# Side-chain changes in a nanobody against a bacterial DUF1905 protein

A phenylalanine on a strand of the target, a bacterial DUF1905 domain-containing protein, lies at the heart of this binding site, with nanobody side chains gathered around its ring. Every statement about binding here goes back to a prediction of the interface, so structures and outcomes alike are computed rather than measured.

Target sequence: MLELNFEAELVEWRGPAPFFFAPIPSDCTGDIRAAAKLASYGWGVIPVTATIDGVAFTTSLFPKDGNYLLPLKVAVRKRHGITVGDRLSIGMSIVPLAV

Starting nanobody: EVQLVESGGGVVQPGGSLRLSCAASGFPIRLNIMSWVRQAPGKGPEWVSSILVSVDEKMYADSVKGRFTISRDNSKNTLYLQMNSLRPEDTALYYCAKDGGYKGITFRSSQGTLVTVSS

Modelled complex:
């Protein structure tokens, strides 16, 4: 299990539809990849548990340009009153698949 | 190489239904944002629906909300669009796209599938 804490500024995915992400710092990428090698399920999907303001939620990492983004679904953003440009303190753990 | 192949289009009466498919190869849809876009004759492209596949988060244009459903089958690497209660204004060439980035450019490598809604 990998546990990370980081700060990120919420960004908007500017495709035709708005999706929102917290960019994970690039110096975490090596640790994330090492932990993901232990995940045998999902074939590149990296499930995580994240915590904002003491409230946990589950999601999967989005690979982008050699790094990772943490998706923030609409329910999470509404619960915490989060908008683009907000700076967030995020706890994250990578949960490997049980064998 | 990335390939997207659409199918399932046809001619249908108003109020009818069609299910479109988009078979993807060369990349896993489950790690991507996938979109449906349509283009009516003589008009510019119009976004229809998108899915952030890994977390099953779906978005729809207001014009199709409640009538269209985006979905996928990750084991077949295939995206779907279920279109119900079709109207003449839904007549268009429909194509799927791998959403390529936050500057509005989507990757399109498909010829699309034609949907014609007429009585």
């Amino acid at each position: 299990m990998l546990e990370l804490n980081f700060e990120a500024e919420l960004v908007e995915w500017r495709g035709p539809a708005p999706f929102f992400f917290a960019p994970i710092p690039s110096d975490c990428t090596g640790d994330i990849r090492a932990a993901a090698k232990l995940a045998s399920y999902g074939w590149g999907v990296i499930p995580v548990t994240a915590t904002i303001d003491g409230v946990a939620f589950t999601t999967s990492l989005f690979p982008k340009d050699g790094n990772y983004l943490l998706p923030l679904k609409v329910a999470v953003r509404k619960r915490h009153g989060i908008t683009v440009g907000d700076r967030l303190s995020i706890g994250m753990s990578i949960v490997p698949l049980a064998v | 190489e990335v390939q997207l192949v659409e199918s399932g289009g046809g001619v249908v009466q108003p109020g009818g239904s069609l299910r479109l498919s988009c078979a993807a190869s060369g990349f896993p849809i489950r790690l991507n944002i996938m979109s449906w876009v349509r283009q009516a004759p003589g008009k510019g492209p119009e976004w229809v629906s998108s899915i952030l596949v890994s977390v099953d988060e779906k978005m729809y244009a207001d014009s199709v909300k409640g009538r269209f459903t985006i979905s996928r089958d990750n084991s077949k690497n295939t995206l779907y669009l279920q279109m119900n209660s079709l109207r003449p204004e839904d007549t268009a060439l429909y194509y799927c796209a791998k959403d390529g980035g936050y500057k509005g450019i989507t990757f399109r490598s498909s010829q699309g599938t034609l949907v014609t809604v007429s009585s």

That phenylalanine is target F19, and its aromatic neighbours include W13, F21 and F62. Residues are numbered sequentially along each chain, without an antibody numbering scheme, and the binder's three variable loops are called CDR1, CDR2 and CDR3. Each variant is made from, and compared with, the best design so far, called the working design.

Variant 1. Problem: Binder G100, in CDR3, only grazes target W13 and K64. What happens when G100Q gives it a side chain? Solution: The variant outperforms the start in silico and becomes the working design. The backbone of Q100 hydrogen bonds to target K64, and binder I105 now rests on target P16. Since glutamine is less flexible than glycine, the gain may come from settling the loop.

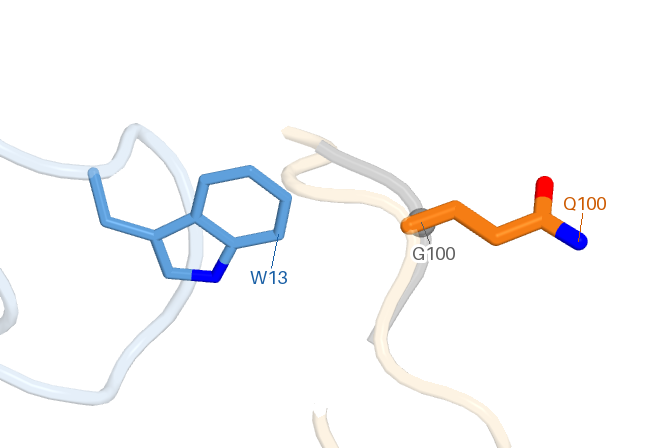
Binder change G100Q near target W13, with the old residue in gray, the new side chain in orange and the target in blue. Each close-up shows one of several predicted models, with close polar atoms joined by dashes; the text goes by what most predictions agree on, which may be fewer bonds.

Variant 2. Problem: On the strands flanking CDR2, binder S50 touches target F19, while binder M59 lies against target P18 and F19. How does S50Q + M59Y fare? Solution: It is far less likely to bind, by the model, and is dropped. No reliable pose emerges. Two larger side chains may crowd F19, but neither change can be blamed individually.

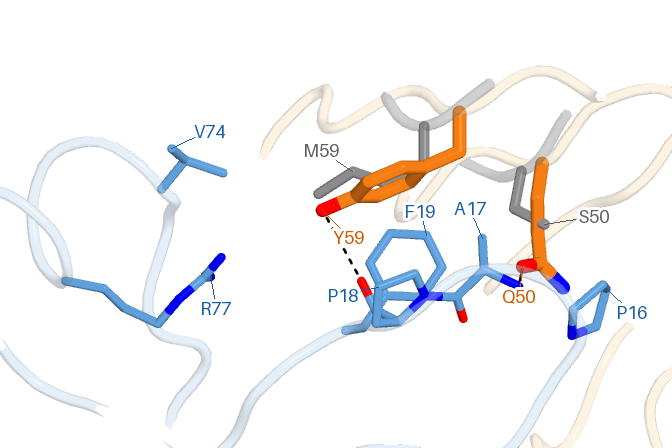
Binder changes S50Q + M59Y with target P16, A17, P18, F19, V74 and R77.

Variant 3. Problem: Binder I33, at the end of CDR1, nestles among target W13, F19 and F62. What does I33W do in this aromatic company? Solution: The result is expected to be a much weaker binder, so isoleucine stays. The model cannot place the complex with confidence. Aromatic rings often pack well together, but this space is probably too small for tryptophan.

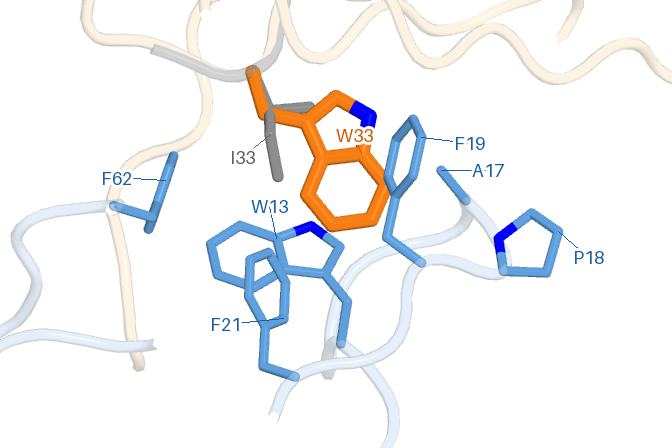
Binder change I33W laid onto the earlier design's pose, with target W13, F19, F21 and F62.

Variant 4. Problem: Binder R30 in CDR1 leans on target V45, and binder Y102 in CDR3 skims target R14 and G15. Where does R30V + Y102E lead? Solution: The model makes this variant more likely to bind, and both changes are carried forward. V30 touches target W43 as well as V45, while E102 remains in marginal contact. A compact nonpolar side chain plausibly suits that patch, and glutamate may complement the positive R14, but their contributions cannot be separated.

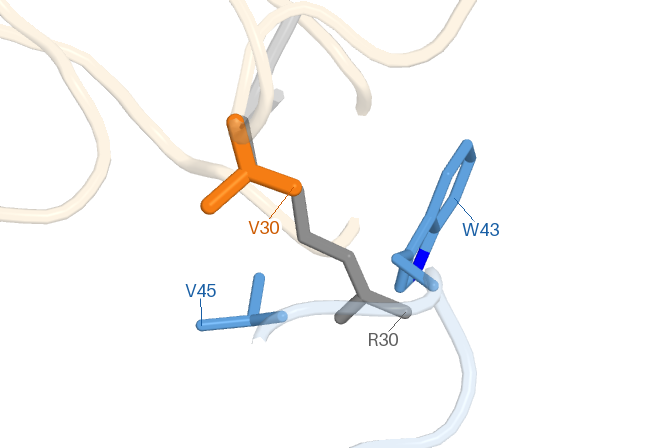
Binder change R30V beside target W43 and V45.

Variant 5. Problem: In CDR2, binder S54 hardly reaches target S60, while binder V55 contacts target S60 and K73 and hydrogen bonds to K73 through its own backbone. What comes of S54Y + V55G? Solution: The pair underperforms badly in silico and is set aside. With no dependable pose, the cause is uncertain. Glycine removes a packing side chain and may loosen the loop, while tyrosine may be hard to accommodate.

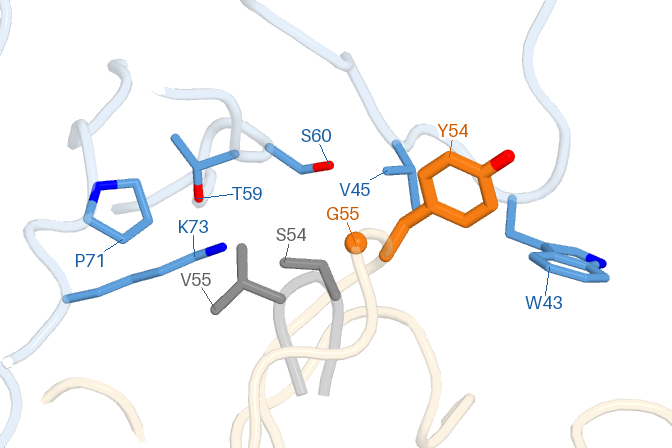
Binder changes S54Y + V55G with target W43, V45, T59, S60, P71 and K73.

Variant 6. Problem: Binder E102 brushes target R14 and G15, and its CDR3 neighbour K103 just reaches R14. How does E102L + K103E compare? Solution: A weaker binder is expected, and the working design stands. L102 lies against target R14, their backbones sharing a hydrogen bond, and E103 forms a salt bridge with target K64. These attractive-looking contacts do not explain the loss.

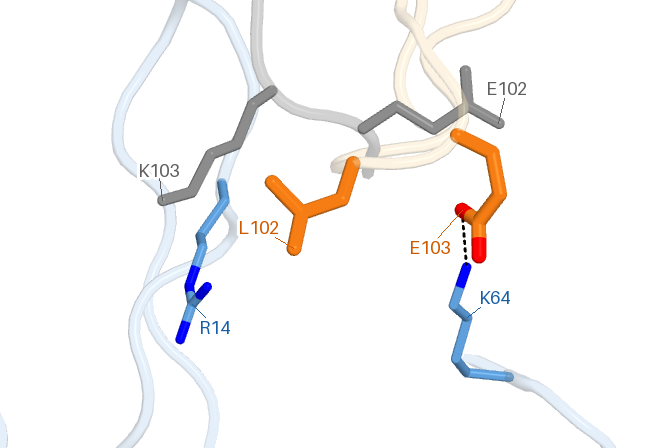
Binder changes E102L + K103E with target R14 and K64.

Variant 7. Problem: Binder L52 in CDR2 sits against target F19, F21, F62 and P71. What is the effect of shortening it with L52V? Solution: The variant underperforms in silico, so leucine remains. V52 keeps F19 and F62 but loses F21 and P71. Valine has the same nonpolar character, yet apparently lacks the reach to cover this surface.

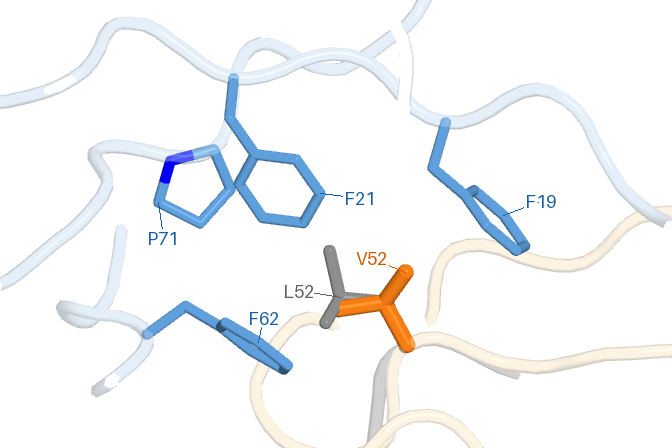
Binder change L52V among target F19, F21, F62 and P71.

Variant 8. Problem: In the working design, binder I33 meets target W13, F19, F21 and F62. Does removing one carbon with I33V matter? Solution: By the model, binding becomes less likely, and the change is not kept. V33 still touches W13, F19 and F62 but no longer F21, which suggests that it leaves part of the aromatic hollow unfilled.

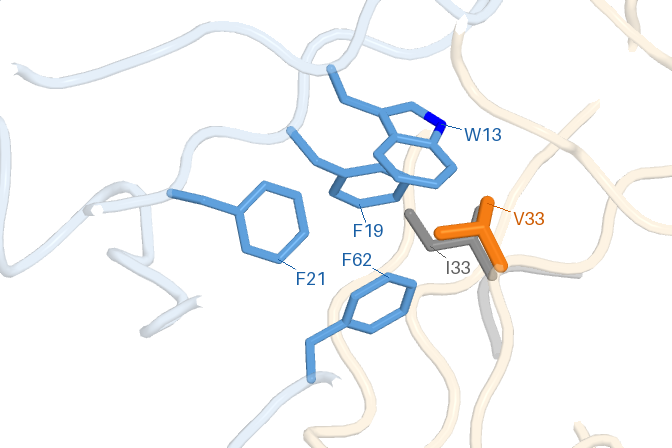
Binder change I33V among target W13, F19, F21 and F62.

Variant 9. Problem: Binder L31 in CDR1 rests on target V45 and P63, and binder L52 on target F19, F21, F62 and P71. What does L31M + L52F bring? Solution: This variant is expected to be a far weaker binder and is discarded. M31 adds target G44 and F52 keeps leucine's partners, but binder V55 loses its backbone hydrogen bond to target K73. The larger ring may displace CDR2, although the methionine could also contribute.

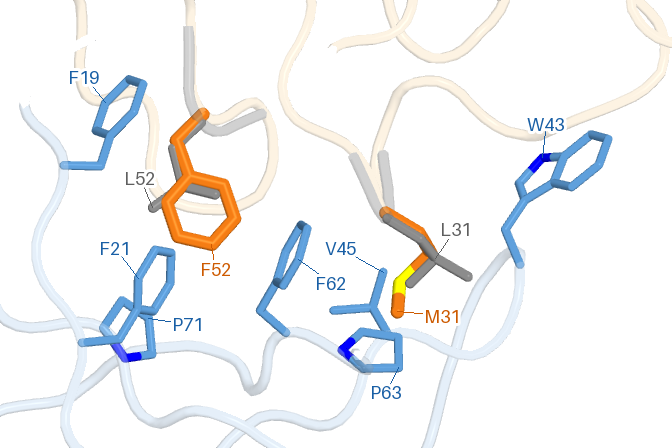
Binder changes L31M + L52F with target F19, F21, W43, V45, F62, P63 and P71.

Variant 10. Problem: L31D puts a negative charge where the binder's leucine touches target V45 and P63. How does the design respond? Solution: It underperforms by a wide margin in silico, and L31 is retained. D31 reaches only P63. The likely costs are lost packing against V45 and a carboxylate partly stripped of water beside a nonpolar surface.

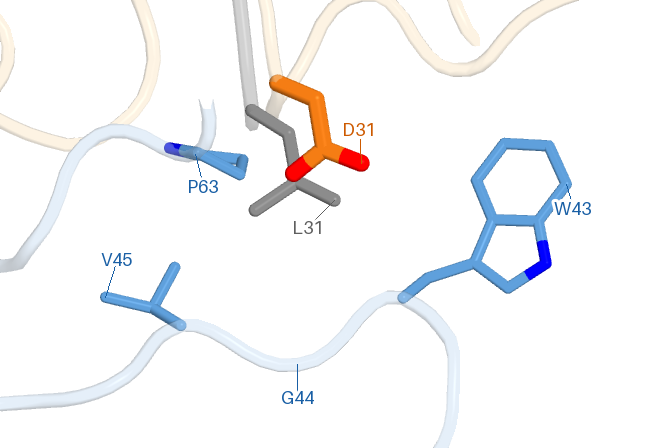
Binder change L31D with target W43, G44, V45 and P63.

Variant 11. Problem: L52W places the largest side chain where the binder's leucine meets target F19, F21, F62 and P71. What follows? Solution: Binding is much less likely, by the model, so the working design is unchanged. W52 touches the same residues, but the hydrogen bond from binder V55 to target K73 disappears, as in the variant carrying F52. Extra bulk here probably pushes the neighbouring backbone out of position.

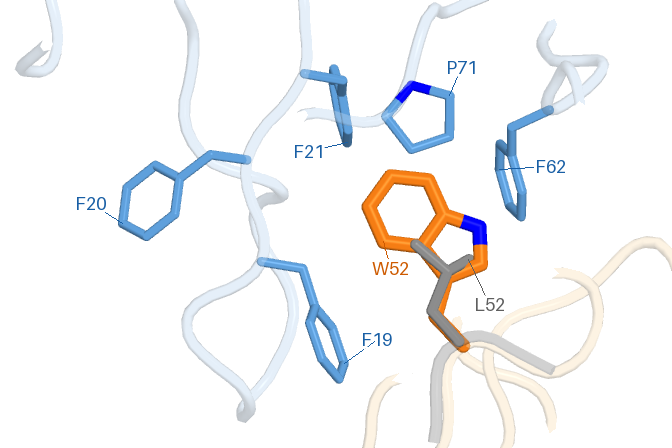
Binder change L52W with target F19, F20, F21, F62 and P71.

Variant 12. Problem: I33M offers target W13, F19, F21 and F62 a flexible side chain in place of the binder's branched one. How does that trade work out? Solution: A much weaker binder is expected, and the change is rejected. The model finds no convincing pose. Because the two residues are similar in volume, the result hints that isoleucine's shape and rigidity matter.

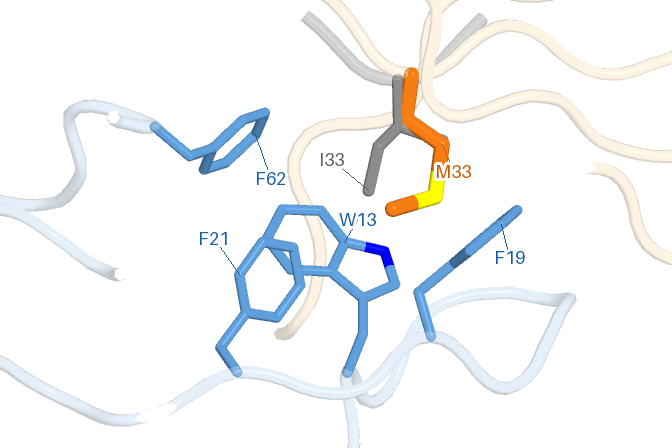
Binder change I33M with target W13, F19, F21 and F62.

Variant 13. Problem: Binder P28 in CDR1 lies on target W43, while binder S54 scarcely meets target S60. What does P28L + S54H do? Solution: It underperforms in silico, and neither change is kept. L28 still touches W43, and H54 contacts target V45, S60 and F62 and hydrogen bonds to the backbone of target L61. However, binder V30 loses target V45. Removing the proline may loosen CDR1, or histidine may compete for space at V45.

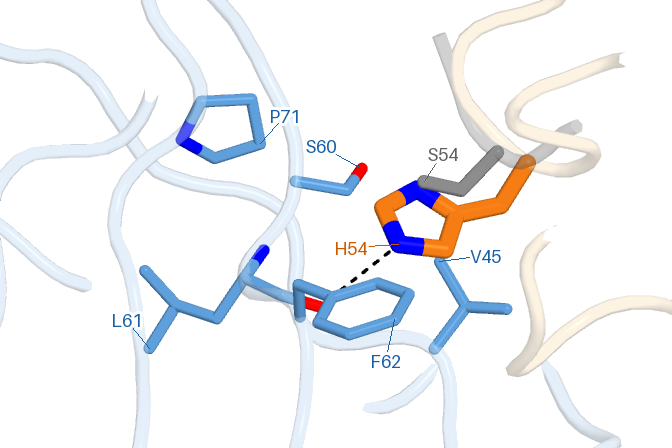
Binder change S54H with target V45, S60, L61, F62 and P71.

Variant 14. Problem: Binder L31 covers target V45 and P63, and binder K103 only brushes target R14. How do the neutral amides of L31N + K103Q perform? Solution: The model rates the variant less likely to bind, so it is left behind. N31 holds only P63, and Q103 has no lasting target contact. The loss of V45 echoes L31D and points to a need for nonpolar reach at 31, though K103Q may share responsibility.

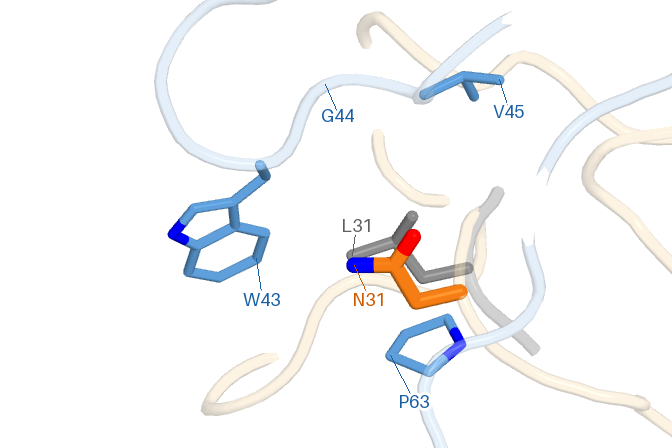
Binder change L31N with target W43, G44, V45 and P63.

Variant 15. Problem: Binder S54 makes only glancing contact with target S60. What happens with S54I? Solution: This variant is expected to be a stronger binder and becomes the working design. I54 settles against target V45 and S60, while contact with target P71 passes from binder L52 to V55. Isoleucine seems to cover nonpolar surface that serine leaves open.

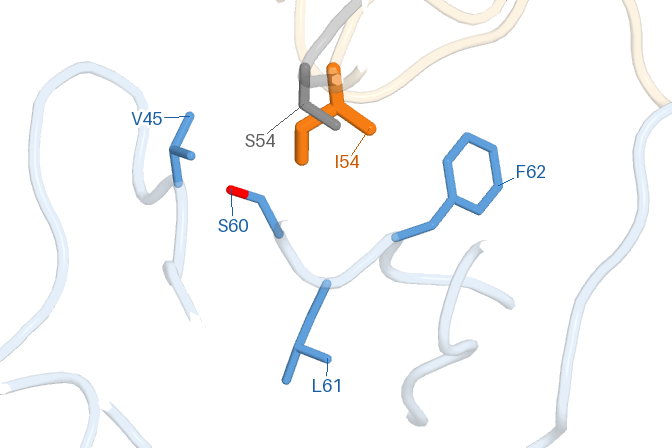
Binder change S54I with target V45, S60, L61 and F62.

Variant 16. Problem: Binder I33 now contacts target W13, F19 and F62. What difference does its isomer make in I33L? Solution: Leucine underperforms isoleucine in silico and is not adopted. L33 keeps W13 and F19 but loses F62, although binder Q100 regains a backbone hydrogen bond to target K64 that the working design by now lacks. Moving the branch point probably worsens the fit among the rings.

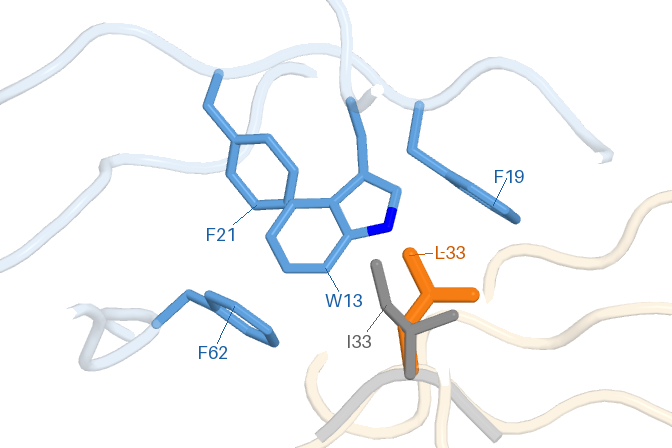
Binder change I33L with target W13, F19, F21 and F62.

Variant 17. Problem: Binder V55 sits against target P71 and K73. What is the outcome of V55W? Solution: The variant is far less likely to bind, by the model, and valine stays. W55 spreads across target T59, P71, L72 and K73, and binder I33 and N77 pick up target F21 and W43, respectively. Meanwhile, binder L52 loses target F21 and binder E57 loses target K73. The scattered shifts suggest that tryptophan forces the nanobody into a poorer seat.

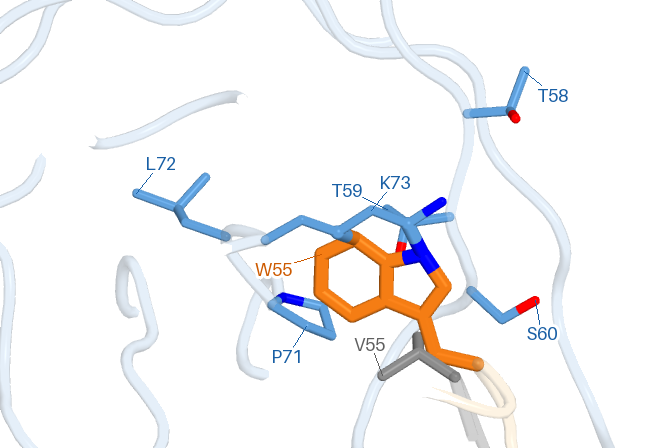
Binder change V55W with target T58, T59, S60, P71, L72 and K73.

Variant 18. Problem: V55I adds one carbon to the binder side chain touching target P71 and K73. How does it compare? Solution: The two designs perform about equally in silico, and the working design keeps valine. I55 has the same partners, while binder E57 trades its packing against target K73 for a salt bridge with target R77. There appears to be room for the extra carbon, but little benefit from it.

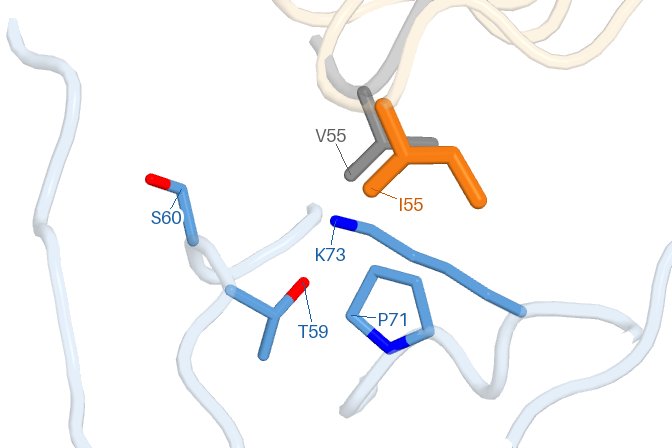
Binder change V55I with target T59, S60, P71 and K73.

The best design overall is variant 15, which carries R30V + S54I + G100Q + Y102E. It is expected to be a much stronger binder than the start, and its interface is predicted with confidence.

Final nanobody: EVQLVESGGGVVQPGGSLRLSCAASGFPIVLNIMSWVRQAPGKGPEWVSSILVIVDEKMYADSVKGRFTISRDNSKNTLYLQMNSLRPEDTALYYCAKDQGEKGITFRSSQGTLVTVSS

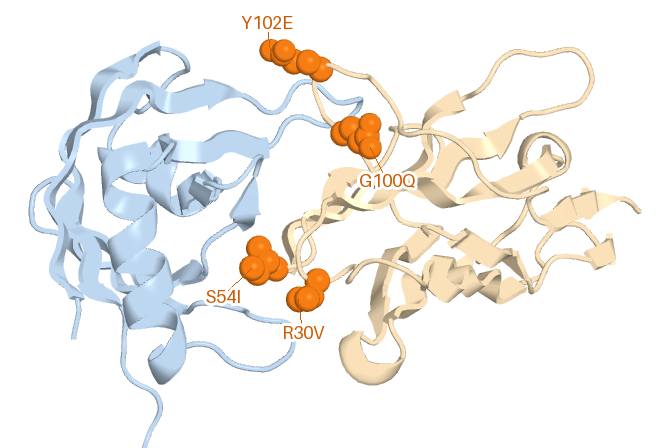
The whole final complex, with the target in pale blue, the binder in pale orange and the side chains that differ from the start as orange spheres.

What does this target want from a binder? Above all, the predictions favor closely fitted aliphatic side chains against target W13, F19, F21 and F62. Binder position 33 does best with isoleucine, ahead of valine and leucine and far ahead of methionine and tryptophan. Position 52 favors leucine, since valine seems too short and both variants with an aromatic ring there fare much worse. Binder S50, E57 and M59 also surround target F19. Binder D99 hydrogen bonds to target W13, and binder W47 and I105 cover target P16, though no variant tests those last three positions.

Around that core, the predictions favor moderately sized nonpolar residues: binder V30, L31 and I54 around target V45, and valine or isoleucine at 55 against target P71 and K73. In CDR3 they prefer glutamine to glycine at 100, while E102, beside target R14, is supported only in combination with V30.

The predictions argue against short polar residues at binder position 31, tryptophan at 33, 52 or 55, and the pairs S50Q + M59Y and S54Y + V55G. They also caution against choosing a change simply because it adds contacts, since variants with a new hydrogen bond, a new salt bridge or a broader footprint can still underperform in silico.